User: The target is a sulfurtransferase from Actinomycetes.

Target sequence: MGVNYMVVAMDPTQQMIDAEAFLQAAQRRWPGCQAVVEDPATHISDATVVSPPDAPPFSVIHFPDNRFITTDAHPQVAAEIAAWIRSLHPDPSLVLWYTDEGFTGHTVLTPGITPTQIDHQWVDHRDHDPYTEYPQYVY

Starting nanobody: QLQLVESGGGLVQAGGSLRLSCTASGSPSLMGWFRQGPGKEREFVAVIFIAIGITYYVDSVKGRFTISRDNAKNTLYLQMNSLKSEDTAVYYCAAAVFGPNSRDYWGKGTRVTVSS

Here is the predicted structure of the unmutated complex.
């Protein structure tokens, strides 16, 4: 059972890169990937990247309003994708979280964070209720 | 396979309110509403990422529409207040399941007519 992971711009006044920039960055990062612009009349997401055929299979999906990027990659690769996404955003004031589809925990993606740090800095929401601790972001 | 059933559409006077419902047969990652007005292309209205609970809306409905979900009933709501004639449309419930086989799922739509 795959678990989806997400990178989220937690401040509603902030944004990540747009779909065009996302696809261009992905093509540089994964030569040979499939980069797809989605039709807004038929898709909730606006862009999809599928891993190259010679790499482990995964997808990375970008959403309108530029606040969500999701992946179905395995946890190790998902952390690598999250670090890559953070590296595309040098502004340290941009609040990015790495989380899972079930919102069972998160890591704050600080500039320069590594995949190892992402895994080690994971905050388990059973121990830290995000609705109490971060009411400005989630409610 | 995920199936979506909308309800709650109808005729309402401008300034009025209406609540749309959408029941899902599975466990989607996100759900939302789109609409298609007469002679127009279908357009985004609102979406909610289910577990994290974060929402976003098209600018034209901000402050008037609220998307919410009842997790126990697997039901998505769109509360529409201060309705305008330009809100007249068929409203479609939409859902997505993430992954390499990700697909968006759509309901058949429910008609909302706002009379002046």
């Amino acid at each position: 059972m795959g678990v989806n992971y997400m990178v989220v711009a937690m401040d509603p006044t902030q944004q990540m890169i747009d779909a065009e920039a996302f696809l261009q960055a992905a093509q540089r990062r994964w030569p040979g990937c499939q980069a797809v612009v989605e039709d807004p009349a038929t898709h909730i997401s606006d862009a999809t990247v599928v891993s190259p055929p010679d790499a482990p299979p995964f997808s990375v999906i970008h959403f309108p309003d530029n606040r969500f990027i999701t992946t179905d990659a395995h946890p190790q690769v998902a952390a690598e994708i999250a670090a890559w996404i953070r590296s595309l955003h040098p502004d340290p004031s941009l609040v990015l979280w790495y989380t899972d589809e079930g919102f069972t925990g998160h890591t704050v993606l600080t500039p320069g964070i590594t995949p190892t740090q992402i895994d080690h800095q994971w905050v388990d929401h059973r121990d830290h209720d995000p609705y109490t601790e971060y009411p400005q972001y989630v409610y | 396979q995920l199936q979506l059933v909308e309800s709650g559409g109808g005729l309402v006077q401008a300034g009025g309110s209406l609540r749309l419902s959408c029941t899902a047969s599975g466990s989607p990652s996100l759900m939302g509403w789109f609409r298609q007005g007469p002679g127009k292309e279908r357009e985004f209205v609102a979406v909610i990422f289910i577990a994290i609970g974060i929402t976003y809306y098209v600018d034209s409905v901000k402050g008037r529409f609220t998307i919410s979900r009842d997790n126990a009933k697997n039901t998505l709501y769109l509360q529409m207040n201060s309705l305008k004639s330009e809100d007249t449309a068929v409203y479609y419930c939409a859902a997505a399941v993430f992954g390499p086989n990700s697909r968006d799922y759509w309901g058949k739509g429910t008609r909302v007519t706002v009379s002046s």

All structures and binding changes here are computed predictions, not measurements.

Up, down or flat: how does the nanobody mutant Pro100→Ala, Asp104→Ala affect binding?

Reply: Flat, as predicted. Ala104 gives up the aspartate's hydrogen bond to the backbone of target Ile44, but its own backbone bonds to target Thr42, which may compensate. Ala100, like the proline, only grazes the target. The starting nanobody remains the parent sequence.

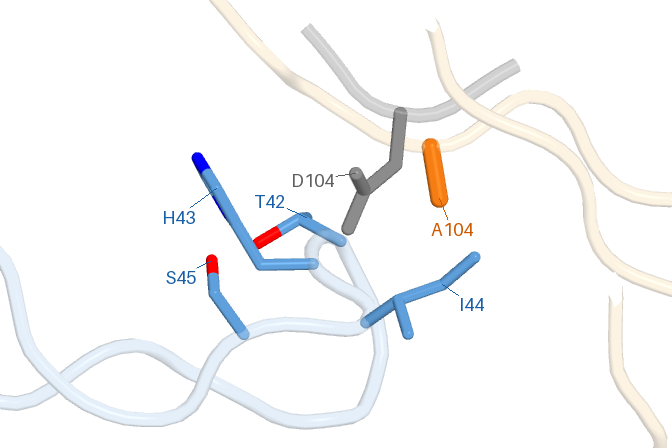
Asp104→Ala beside target Thr42, His43 and Ile44, with the old side chain gray, the new one orange and target residues blue. Here and below, any dashes link polar atoms that lie close in one sampled model; the text counts only contacts that most of the models share.

User: Is the Ala51→Gly, Asp104→Gln mutant an improvement over the parent sequence?

Reply: Yes, a predicted improvement. Gln104 hydrogen-bonds to the target backbone at both Thr42 and Ile44, where aspartate bonded only to Ile44. An amide can donate as well as accept hydrogen bonds, which may suit this loop. Gly51 loses alanine's packing against target Gly102 and its backbone bond to target Tyr131, so glutamine seems the likelier contributor, though neither is tested alone. Both mutations enter the parent sequence.

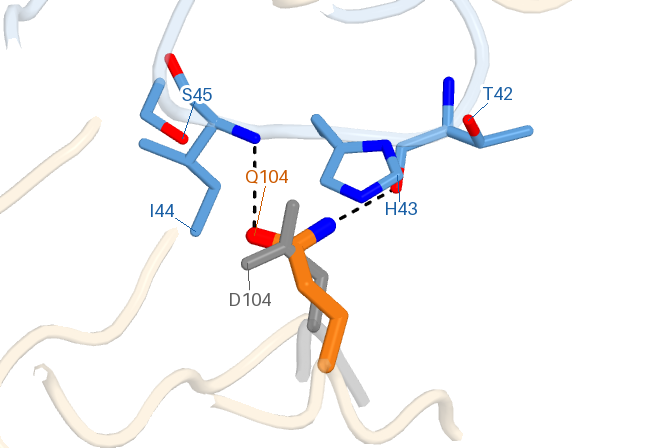
Asp104→Gln with target residues Thr42 through Ser45.

User: Might the Phe49→Asn, Phe98→Tyr mutant be expected to bind more poorly?

Reply: Yes, far poorer binding is expected. Phe49 rests against target Met6, Phe63 and Phe68, a hydrophobic patch on the strands, whereas the small, polar asparagine only brushes Met6. Binder Ile52 and Ile54 also lose target Met10. Tyr98 adds contacts with target Met6 and Glu101, so the lost hydrophobic packing is the more visible explanation. Neither mutation is kept.

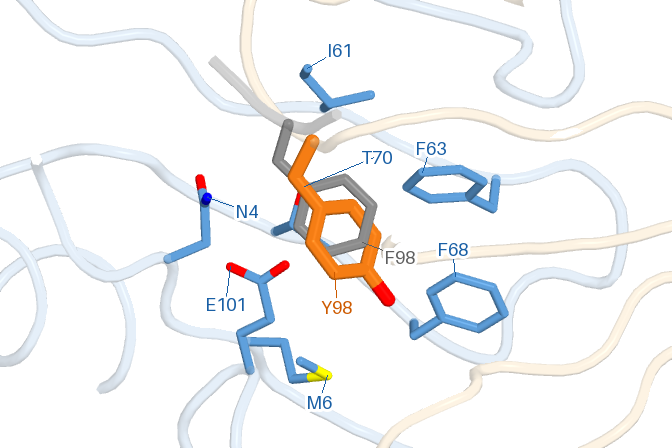
Phe98→Tyr among target Asn4, Met6, Phe63, Thr70 and Glu101.

User: Does combining Ser29→Ala, Leu30→Ile and Val47→Pro impair binding?

Reply: No; predicted binding is left intact. Ala29 cannot make serine's hydrogen bond to target Glu101, and Pro47 mostly withdraws from target Ile44, suggesting that neither contact is essential. Ile30 preserves leucine's packing against target Ile44 and Phe63. The parent sequence stays as it is.

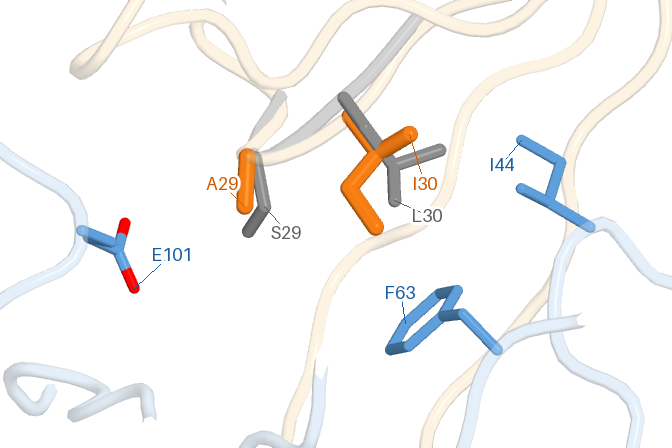
Ser29→Ala and Leu30→Ile with target Ile44, Phe63 and Glu101.

User: Is it true, as my colleague thinks, that the Phe49→Leu, Ala96→Ser mutant binds more poorly than the parent sequence?

Reply: Yes, the prediction agrees with your colleague. Leu49 still reaches target Phe68 but loses Met6 and Phe63, suggesting that a hydrophobic side chain needs the ring's breadth to span this patch. Ser96 adds only a faint contact with target Ile44. Both mutations are dropped.

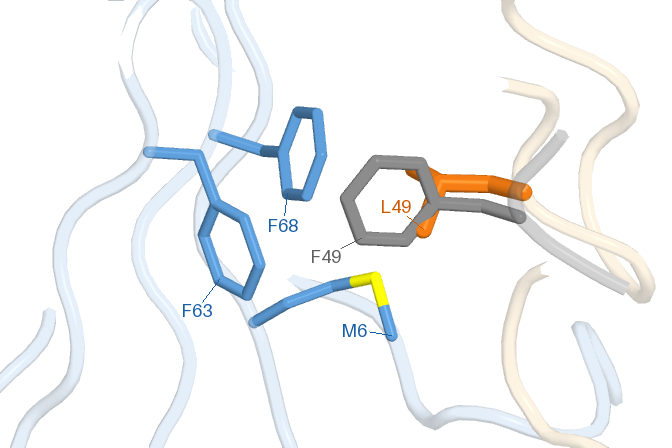
Phe49→Leu with target Met6, Phe63 and Phe68.

User: What's Phe98→Leu with Pro100→Arg likely to do to binding?

Reply: Likely enhance it, according to the model. Where proline hardly met target Asp72, Arg100 forms a salt bridge with it, hydrogen-bonds to the backbone of target Pro57 and lies along target Pro57 to Ser59. Its own backbone bonds to target Ser59 and Asp72. Leu98 retains packing against target Phe63 and Thr70, and its backbone bonds to target Asn4. This polar network plausibly explains the gain, and both mutations join the parent sequence.

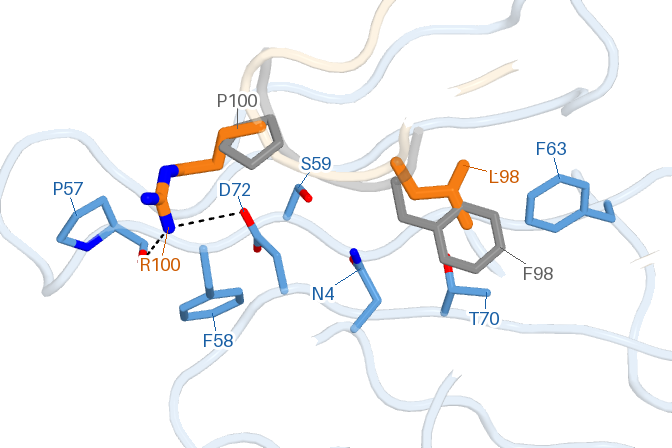
Phe98→Leu and Pro100→Arg with target Asn4, Pro57, Ser59, Phe63, Thr70 and Asp72.

User: Up, down or flat: how does the Ile54→Met, Gly99→Asp mutant affect binding?

Reply: Predicted binding is flat. The longer Met54 keeps target Phe68 and extends to Val8 and Met10, while Asp99, like glycine, only skims the surface. The added packing may matter little, or be offset by placing an acid near target Asp72. The parent sequence is unchanged.

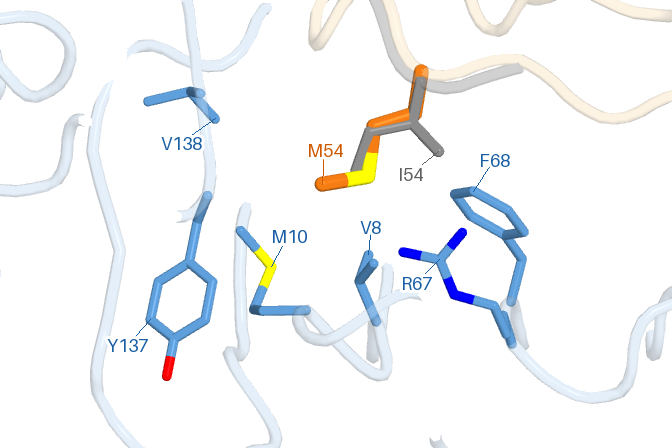
Ile54→Met near target Val8, Met10 and Phe68.

User: Is the Ile52→Leu, Leu98→Tyr, Arg100→Pro mutant an improvement over the parent sequence?

Reply: No, it's predicted to be a large step backward. Restoring proline removes the salt bridge to target Asp72 and the surrounding hydrogen bonds, and Tyr98 lacks the backbone bond to target Asn4. Leu52, branched differently from isoleucine, keeps target Val8 and Phe103 but loses Met6, Met10 and Phe68. Any of these losses could contribute, and the mutant is set aside.

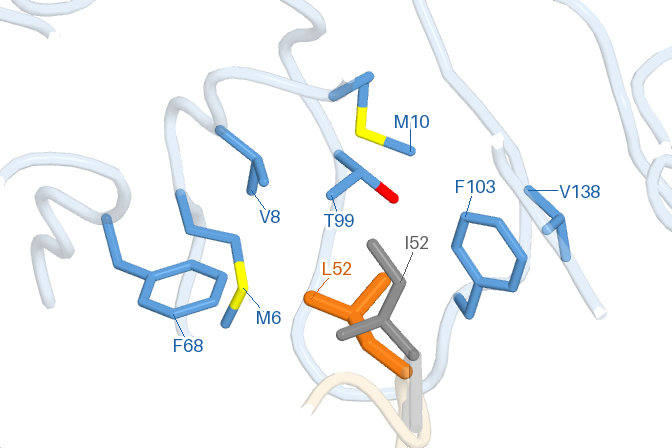
Ile52→Leu among target Met6, Val8, Met10, Phe68 and Phe103.

User: Might the Ala96→Phe, Gly99→Leu mutant be expected to bind more poorly?

Reply: Yes, poorer binding is expected. Both positions touch the target only lightly before and after, so the added bulk finds no firm packing. The contacts don't explain the decline. Neither mutation is carried forward.

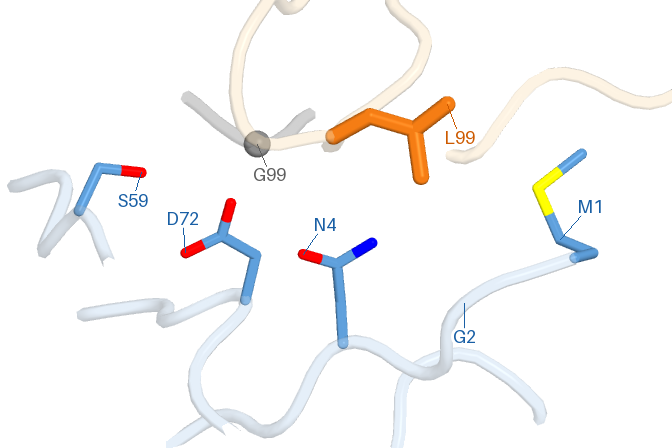
Gly99→Leu near target Met1, Asn4, Ser59 and Asp72.

User: Does combining Ile54→Ser, Thr55→Ser and Ala96→Leu impair binding?

Reply: No, it improves predicted binding. Alanine only grazed target Ile44, whereas Leu96 settles against target Phe63. Ser54 still meets target Phe68, which gains binder Tyr56 as a partner while losing binder Ile52, and Ser55 just brushes target Arg67. Better coverage of the aromatic patch may be the reason, though no single mutation can take the credit. All three enter the parent sequence.

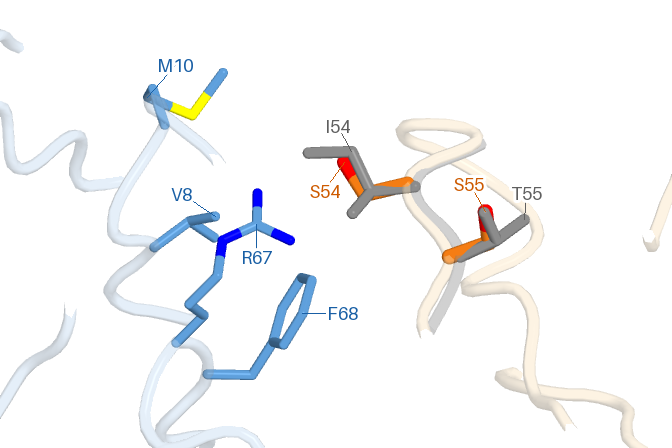
Ile54→Ser and Thr55→Ser with target Val8, Met10, Arg67 and Phe68.

User: My colleague thinks the Leu30→Ile, Phe49→Tyr mutant binds more poorly than the parent sequence. Is that true?

Reply: Yes, that is the prediction. Tyr49 keeps target Phe63 and Phe68 but loses Met6, and binder Leu98 loses its bond to target Asn4. Ile30 retains target Phe63, adds Ile44 and was tolerated in an earlier mutant, so suspicion falls on tyrosine's hydroxyl in a hydrophobic patch. The parent sequence stands.

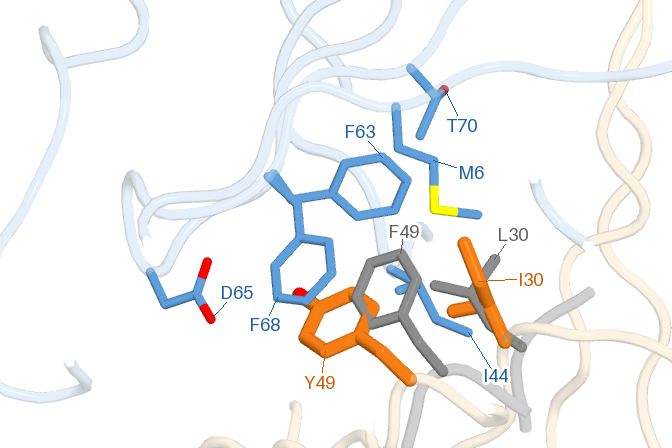
Leu30→Ile and Phe49→Tyr with target Met6, Ile44, Phe63 and Phe68.

User: What are Ile52→Val, Leu98→Tyr and Gln104→Leu together likely to do to binding?

Reply: Likely diminish it, with a large predicted drop. The shorter Val52 no longer reaches target Met6 and Val8. Leu104 has no amide to bond with the backbone of target Thr42 and Ile44. Tyr98 gains contact with target Glu101 but loses the bond to target Asn4. These losses probably add up, and none of the mutations is kept.

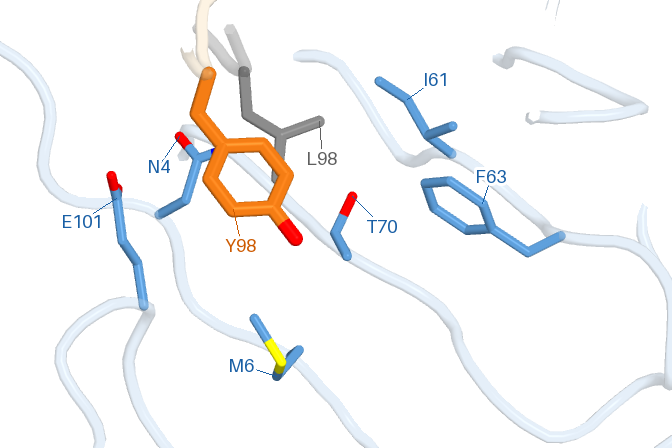
Leu98→Tyr with target Asn4, Thr70 and Glu101.

User: Up, down or flat: how does the Ile52→Phe, Ser54→Ile, Gln104→Asp mutant affect binding?

Reply: Down, in the prediction. Phe52 adds target Phe68, and Ile54 adds target Met10 and Val138. However, Asp104 loses the hydrogen bond to target Thr42, and binder Leu98 and Arg100 lose backbone bonds to target Asn4 and Ser59, respectively. Extra bulk may shift the nanobody enough to disturb these bonds. The parent sequence is retained.

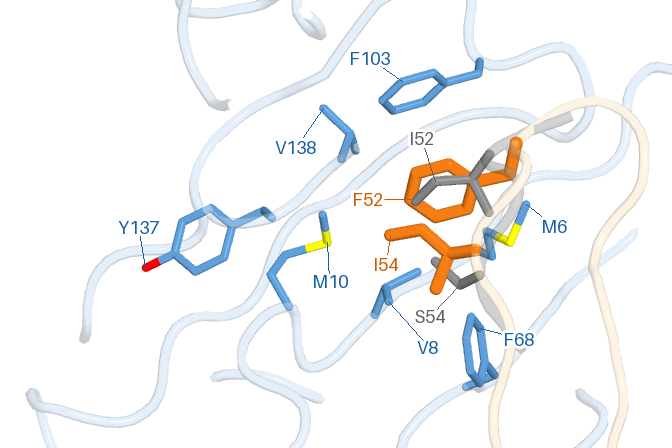
Ile52→Phe and Ser54→Ile among target Val8, Met10, Phe68, Phe103 and Val138.

User: Is the Leu30→Val, Gln104→Glu mutant an improvement over the parent sequence?

Reply: No, it's predicted to be on par. Val30 falls short of target Phe63, and Glu104 bonds to the target backbone at Ile44 but no longer at Thr42. Gains elsewhere may compensate: binder Arg42 bonds to the backbone of target Ala41, and binder Ala94 meets target Ile44. Neither mutation is adopted.

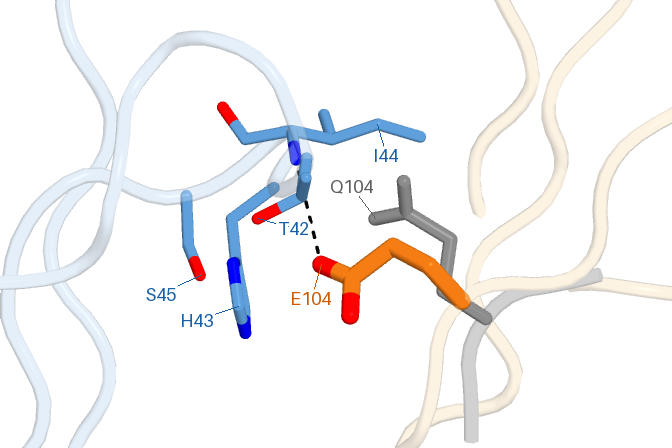
Gln104→Glu beside target Thr42, His43 and Ile44.

User: Might the Ser54→Phe, Leu98→Tyr mutant be expected to bind more poorly?

Reply: Yes, poorer binding is expected. Phe54 adds packing against target Val8, Met10 and Val138, but Tyr98 again lacks the bond to target Asn4. Binder Phe49 also loses target Met6, and binder Arg100 its bond to target Ser59. These losses seem to outweigh the new packing, and the parent sequence is unchanged.

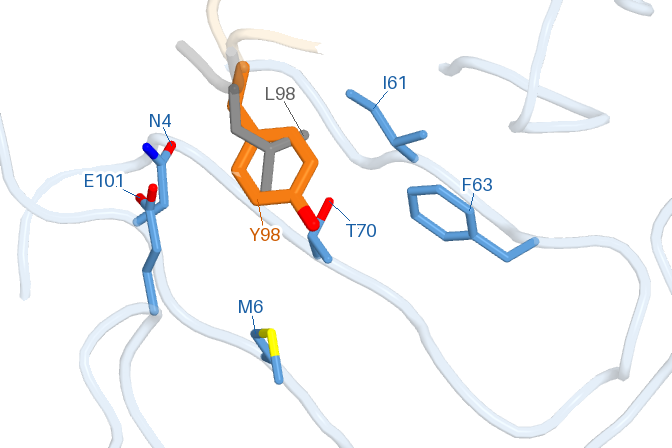
Leu98→Tyr among target Asn4, Met6, Phe63, Thr70 and Glu101.

User: Which design comes out best overall?

Reply: The one carrying Ala51→Gly, Ile54→Ser, Thr55→Ser, Ala96→Leu, Phe98→Leu, Pro100→Arg and Asp104→Gln. It is predicted to bind far better than the starting nanobody, and its interface is modelled with confidence.

Final sequence: QLQLVESGGGLVQAGGSLRLSCTASGSPSLMGWFRQGPGKEREFVAVIFIGIGSSYYVDSVKGRFTISRDNAKNTLYLQMNSLKSEDTAVYYCAALVLGRNSRQYWGKGTRVTVSS

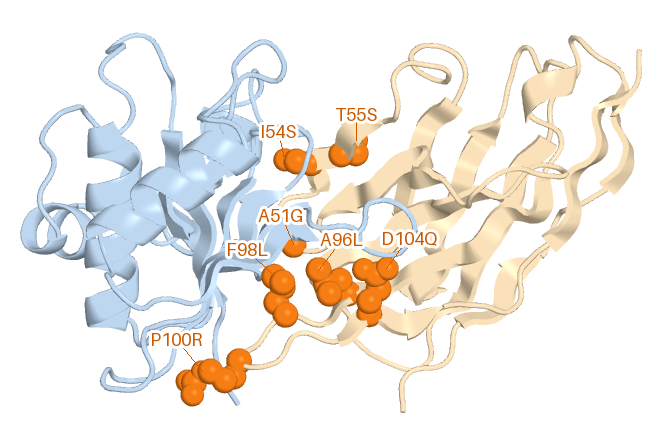
The whole final complex, with the target pale blue, the binder pale orange and side chains that differ from the start as orange spheres.

User: What does this target want from a binder?

Reply: The predictions favor a closely fitted hydrophobic center flanked by polar contacts, though every mutant combines changes, so each position's role is inferred. Binder Phe49 spans target Met6, Phe63 and Phe68, binder Ile52 covers target Met6, Val8, Met10 and Phe103, and binder Leu96 adds to the packing against target Phe63.

Around that center, they favor arginine at binder position 100 to pair with target Asp72, glutamine at 104 to bond with the backbone of target Thr42 and Ile44, and leucine at 98, whose backbone bonds to target Asn4. Glutamate appears tolerable at 104, and binder positions 29, 30 and 47 show some latitude.

They argue against replacing binder Phe49 or Ile52, even with close relatives, and against tyrosine at 98, since every such mutant fares worse. Serine suffices at binder position 54: mutants with larger hydrophobic side chains there touch more of the target without better predicted binding. Avoid adding bulk at the expense of the surrounding hydrogen bonds.